A tryptophan, with its broad ring and a nitrogen able to donate a hydrogen bond, is the most distinctive residue of this largely helical site on a bacterial Rrf2 family transcriptional regulator.

The target's sequence: MKLAAQVRYGIRILLDLSMHQSRGMVQMGDIASRQNISLKYLEQLIKPIKNAGFVTSKRGPKGGHSLAKSPNKITLAQIIRAFEKKNTPVNILEDTSNYTEHQDSLIWEAWNEAIEAFYNKLEKITLADLSMETTKRIWKNSDLLVFM

The starting binder, a nanobody: QVQLVESGGGLVQAGGSLRLSCAASGRTGDIFSVGWFRQAPGKEREFVAAILLRDGRTYYADSVKGRFTISRDNAKNTVYLQMNSLKPEDTAVYYCAAIAFNEDPSSGRRFVIYWGQGTQVTVSS

Predicted complex (target, then binder):
Amino acid sequence: MKLAAQVRYGIRILLDLSMHQSRGMVQMGDIASRQNISLKYLEQLIKPIKNAGFVTSKRGPKGGHSLAKSPNKITLAQIIRAFEKKNTPVNILEDTSNYTEHQDSLIWEAWNEAIEAFYNKLEKITLADLSMETTKRIWKNSDLLVFM
Amino acid sequence: QVQLVESGGGLVQAGGSLRLSCAASGRTGDIFSVGWFRQAPGKEREFVAAILLRDGRTYYADSVKGRFTISRDNAKNTVYLQMNSLKPEDTAVYYCAAIAFNEDPSSGRRFVIYWGQGTQVTVSS
């Protein structure tokens, strides 16, 4: 299984906001620079994140982006679901409309149990948990930790 | 630049309490986490407690959980370590440290750690 690139960077963007917004709204250019991605790609990623209600934006000289919810209330499962229509982590089965056999039903049941376990695990991990783990790693290895 | 000044160390009897303070000055808005470390004679420096200033989440070494509390006063740019039920093995030099965002683009590092001078805590039996 692979984590879709959009989901990986979506998590990184939200974590970046979580860690940097204490100084005020965060600029798109700063996020793009820290995450080593093009501004155009960042603009594509921010759209589903804003649509999911994780980010708020303000225009003007002191404008930018910040989290719309507490990091404690944003889970990895919710982030993945924000991209789910285009980037499901598991897309092995073809069109489920062709499920007409008992054998296919058993395969589907086993697959759905695995998917459910995947989301149940990630529902317990918040953006705040990731921020805390990042902070712990900085304390353990201050010379080597680069946020990106 | 960030400067950290510790205070509140001293001699206390076992079972007693002591409150350490860590006052931050300079570019304090860049600080996003403050922690306490300690070093006993002949031992390596060890983590004690830390607080994330953004949301107030804390975490502690197992050896001090339930006895020590880290807290903050954002108006005074000060972080406290309340130490209760002190034991002789808590005797150490206690250091305050702060993780801050690094604004030097030439360094390649996103964070820098500033350290205080340390304050002696001695717990007598």

Numbering is sequential along each chain and follows no antibody scheme. All structures and binding effects here are computed, and only experiments could confirm them. Each variant is made from and compared with the template, the best design so far.

Q: The starting nanobody has no reliably predicted placement on the target. What does R54S in CDR2 do?

A: Predicted affinity is higher, and this variant becomes the template. The nanobody now settles into place, with its S54 just grazing target S18. The long, charged arginine probably fits poorly where a small side chain can sit.

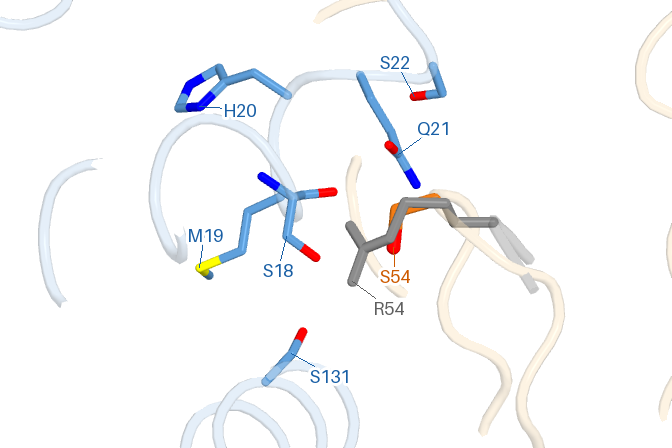
R54S beside target S18 to S22 and S131, with the old side chain gray, the new one orange and target residues blue. These views use one predicted model apiece and draw its polar contacts as dashes; the text counts only contacts that most of the models share.

Q: What happens with L52A, also in CDR2?

A: The mutation is computed to be unfavorable, so L52 stays. The leucine rests against target S131, M132 and T135, whereas the alanine variant finds no dependable placement. A methyl group is probably too short to reach that helix.

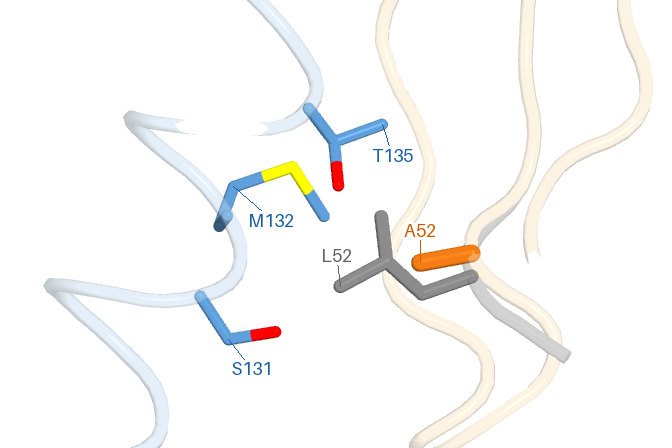
L52A near target S131, M132 and T135.

Q: How does V34Y in CDR1 fare alongside R110K and F111Y in CDR3?

A: Together they raise predicted affinity, and all are carried forward. Binder residue 111 keeps target I138, trades M19 for L144 and forms a backbone hydrogen bond with L145. Its neighbors V112 and I113 gain contacts along target L144, L145 and F147. Binder residue 34 still only brushes target W139, and 110 loses a faint contact with target Q35. The added CDR3 packing may explain the gain, though no mutation is isolated.

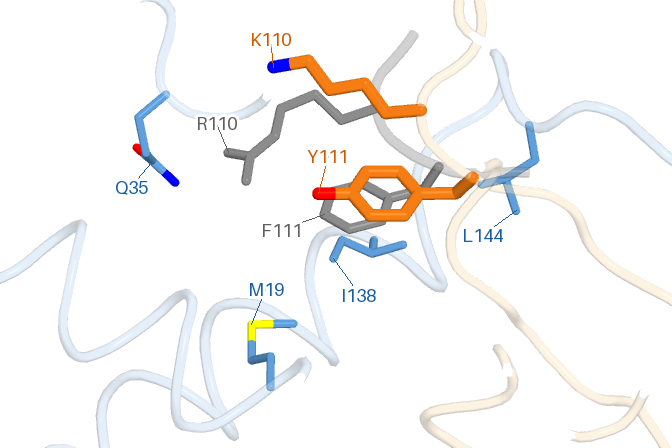
F111Y and R110K with target M19, Q35, I138 and L144.

Q: What follows from S33E, D55F and F101W, one in each CDR?

A: Predicted affinity is lower, and the template stands. Binder E33 adds a hydrogen bond to target T135 and F55 reaches target P71, but W101 keeps target H20 while losing M19. Binder A50, R57 and R109 also lose packing. These mixed changes do not clearly explain the result.

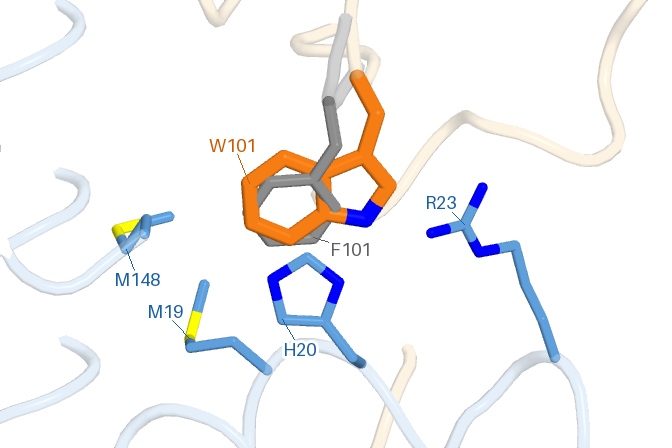
F101W among target M19, H20, R23 and M148.

Q: What is the effect of G35T in CDR1, S54N in CDR2 and S107K in CDR3?

A: The set is computed to be strongly unfavorable and is dropped. Binder N54 gains hydrogen bonds to target S18, yet binder S33 loses its hydrogen bond and packing with target W139, and light contacts at binder 35 and 107 vanish. The loss at the tryptophan may outweigh the new bonds.

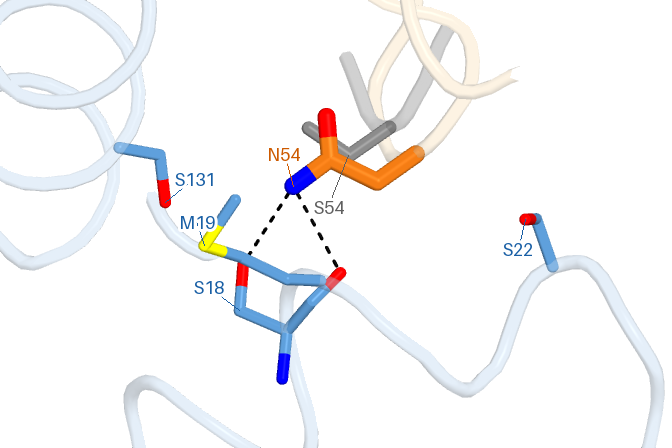
S54N near target S18, M19, S22 and S131.

Q: Suppose S33A and S54I are combined with I99R and R109A in CDR3. What results?

A: Predicted affinity is far lower, so none is kept. No reliable complex emerges. In the template, S33 hydrogen-bonds to target W139, I99 lies against target I138, W139 and L144, and R109 bonds to the backbone of target D143. Removing those bonds while putting a charge into a hydrophobic patch is a plausible cause.

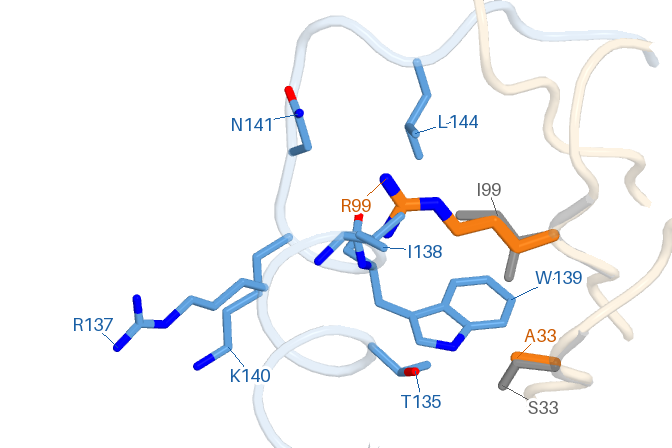
I99R and S33A, laid onto the template's pose, with target T135, I138, W139 and L144.

Q: How do D30Y and S33K in CDR1 perform with I113V in CDR3?

A: They are computed to be highly unfavorable, and the template is unchanged. The binder's placement becomes uncertain. The mutations remove the acid that pairs with target R23, replace the serine bonded to target W139, and shorten a side chain lying against target W139, L144 and V146. Any of these could contribute.

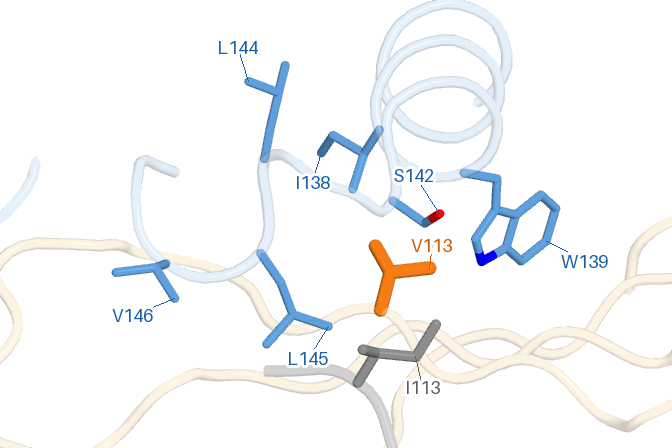
I113V with target I138, W139, L144 and V146.

Q: What about F32M, A50V and I99R, spread across the three CDRs?

A: Predicted affinity falls sharply, and the variant is set aside. It has no well-defined binding position. The template's F32 contacts target M19, T135 and I138, while its A50 and I99 both meet target W139. I99R has again accompanied a loss of placement, which suggests that charge suits this patch poorly, although other mutations came with it each time.

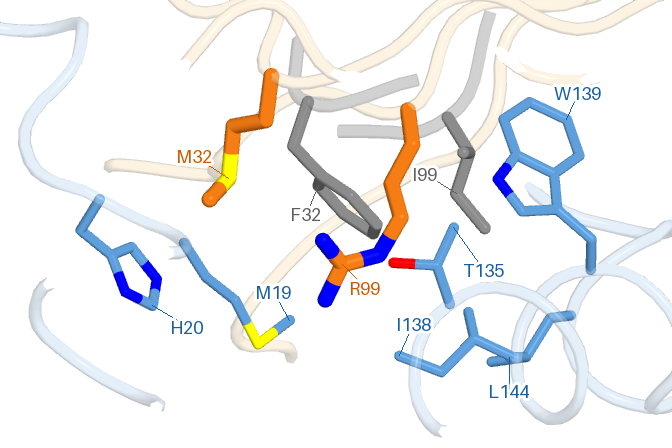
I99R and F32M with target M19, T135, I138, W139 and L144.

Q: What comes of F32I and Y34P in CDR1 plus L52M and D55N in CDR2?

A: This combination is computed to be unfavorable and is not retained. Binder M52 preserves the leucine's contacts, and positions 34 and 55 remain marginal, but I32 only skims target M19. Binder S33 lets go of target W139, and binder R27 approaches the similarly charged target R23. A disturbed CDR1 may be responsible.

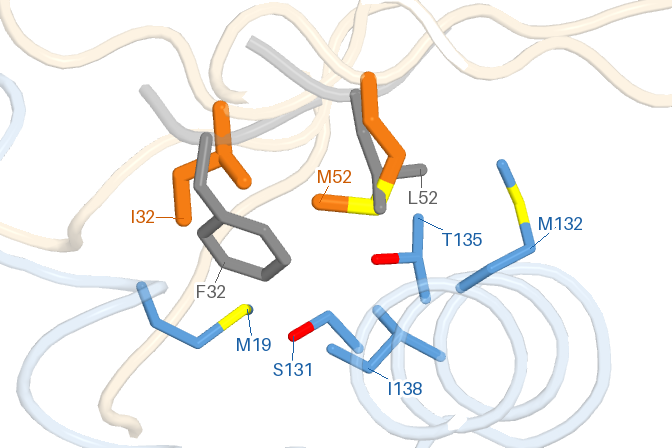
L52M and F32I with target M19, S131, M132, T135 and I138.

Q: What does G29V in CDR1 do on its own?

A: It lowers predicted affinity, so glycine remains. The binder's backbone hydrogen bond to target R23 gives way to valine packing against that residue, apparently a poor exchange.

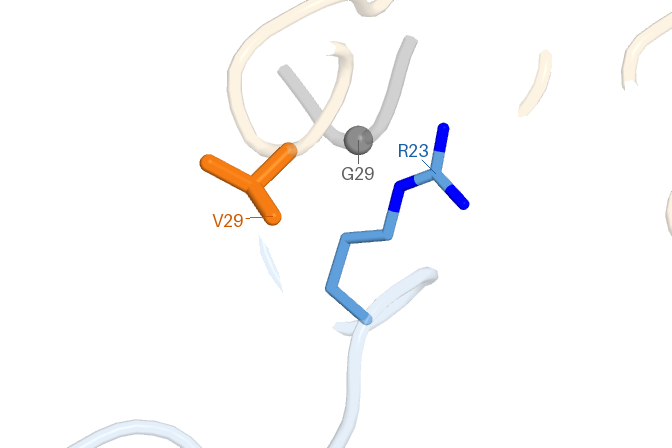
G29V beside target R23.

Q: What happens when G29S, S33N and S54G join E103R in CDR3?

A: Predicted affinity is about the same, and the template stays. The nanobody shifts, its residue 33 switching from target W139 to T135, while S29 and G54 make only light contact. Salt bridges from binder D30 and E103 to target R23 disappear, and R103 sits near the positive target R34. New hydrogen bonds, from binder R57 to target S131 and binder N77 to target R23, may compensate.

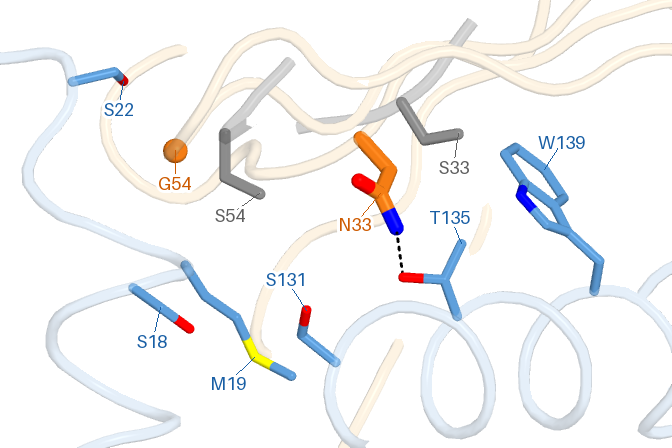
S33N and S54G with target S18, S22, T135 and W139.

Q: What is the result of F32V together with S33E, D55F and F101W?

A: Predicted affinity is far higher, making this the new template. In a shifted pose, binder V32 contacts target M19 and H20, and E33 hydrogen-bonds to target T135 and W139. Binder F55 nestles among target S18, Q21, L67 and P71, whereas the aspartate hardly made contact, and W101 lies against target H20 and R34.

The other three mutations were computed to be unfavorable without F32V, so valine makes the difference in this background. Its smaller size probably permits the shift that seats the new aromatic rings.

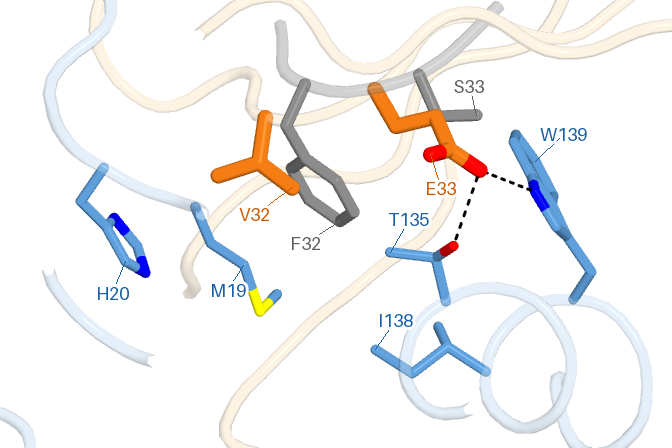
F32V and S33E with target M19, H20, T135, I138 and W139.

Q: How does the design respond to Y111F in CDR3?

A: The mutation is computed to be strongly unfavorable, and tyrosine is kept. Phenylalanine still meets target M19 and I138 but loses the packing and hydrogen bond with target H20. Binder V32 and S54 lose contacts too. Since only a hydroxyl is removed, its bond likely helps hold this pose.

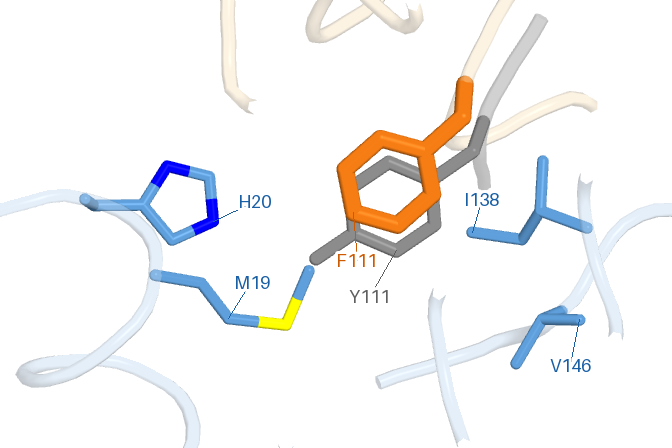
Y111F among target M19, H20, I138 and V146.

Q: What do L52E and Y59N in CDR2 do alongside K110A and I113L in CDR3?

A: They are computed to be roughly neutral and are not adopted. Binder L52 is already peripheral in this pose. Binder positions 59 and 110 lose their steady contacts, and L113 keeps target W139 but not I138 or S142. New hydrogen bonds from binder S54 to the backbone of target Q21 and S22 may offset the losses.

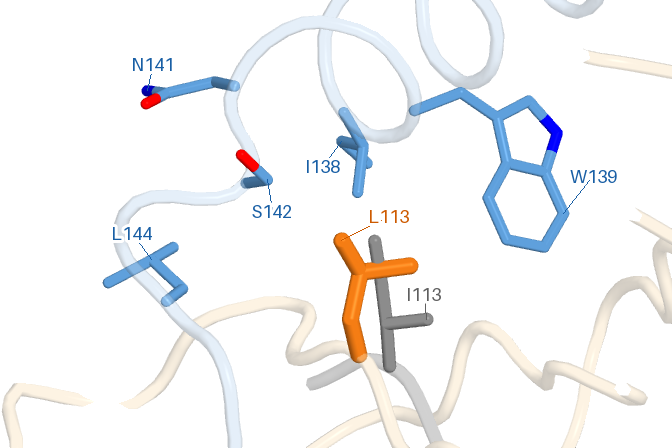
I113L near target I138, W139 and S142.

Q: How does S54Q fare with the CDR3 mutations R109S and Y114F?

A: Much lower predicted affinity leaves the template in place. Binder residue 54 now bonds to the backbone of target S22 instead of S18, and neighboring F55 loses target Q21 and L67. Binder 109 and 114 make little or no contact before or after, so the longer glutamine may be displacing F55, though it is not tested alone.

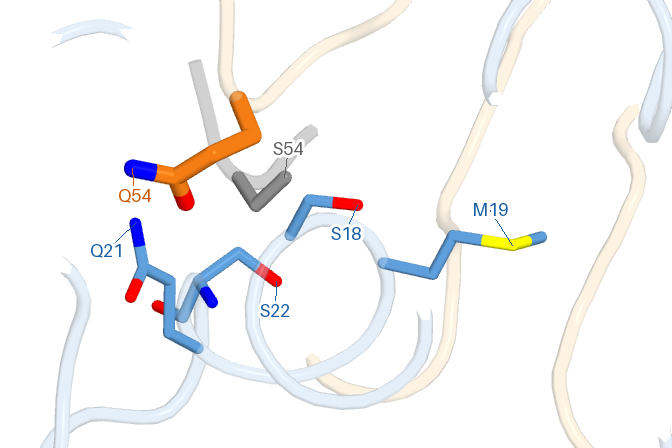
S54Q beside target S18, M19, Q21 and S22.

Q: What follows from E33V and Y34D in CDR1 with R109K in CDR3?

A: The variant is computed to be very unfavorable and is discarded. Binder K109 gains a salt bridge to target D143, but V33 touches target T135 and W139 without the glutamate's hydrogen bonds. Binder Y59 also loses its bond to target W139, while binder residue 34 stays marginal. The lost bonds probably matter more than the new charge pair.

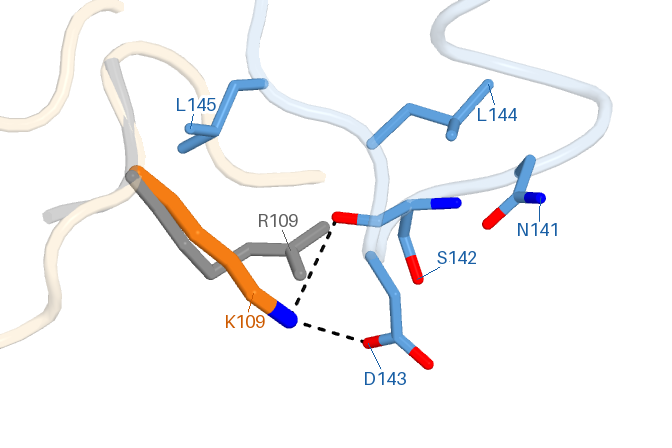
R109K near target N141, S142, D143, L144 and L145.

The best design overall carries F32V, S33E, V34Y, R54S, D55F, F101W, R110K and F111Y. Its predicted affinity is far higher than the starting nanobody's, and its interface is modelled with confidence.

Its sequence: QVQLVESGGGLVQAGGSLRLSCAASGRTGDIVEYGWFRQAPGKEREFVAAILLSFGRTYYADSVKGRFTISRDNAKNTVYLQMNSLKPEDTAVYYCAAIAWNEDPSSGRKYVIYWGQGTQVTVSS

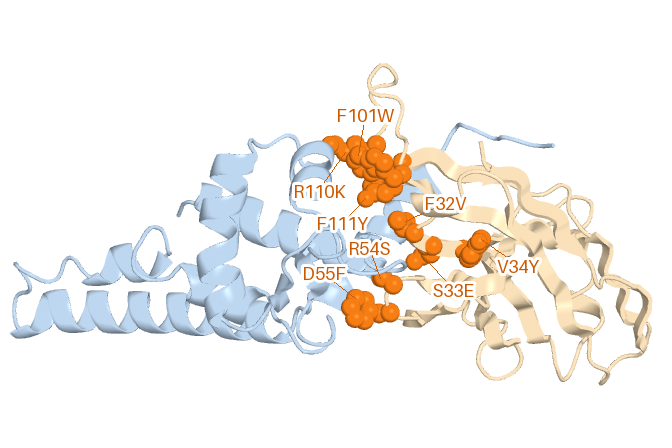
The whole final complex, with the target pale blue, the binder pale orange and side chains that differ from the start as orange spheres.

The predictions favor a binder that surrounds target I138 and W139 with hydrophobic side chains, here I99 and I113, joined at the tryptophan by F37 and A97. They also favor a hydrogen-bonding residue at binder 33, such as glutamate, facing target T135 and W139. Around target M19 and H20, they favor a compact V32 paired with aromatic W101, and a tyrosine at 111 with its hydroxyl intact. Near target S18 to S22, the preferred arrangement is a small residue at binder 54 beside an aromatic F55. Polar binder residues T28 and N77 meet target R23, and R57 meets target A128 and S131.

The predictions argue against removing the hydroxyl at binder 111 and, less firmly because most such mutations came in groups, against larger residues at 54, arginine at 99, and nonpolar residues or lysine at 33. These preferences depend on context, since one smaller side chain can turn a set of mutations from unfavorable to favorable in the computed complex.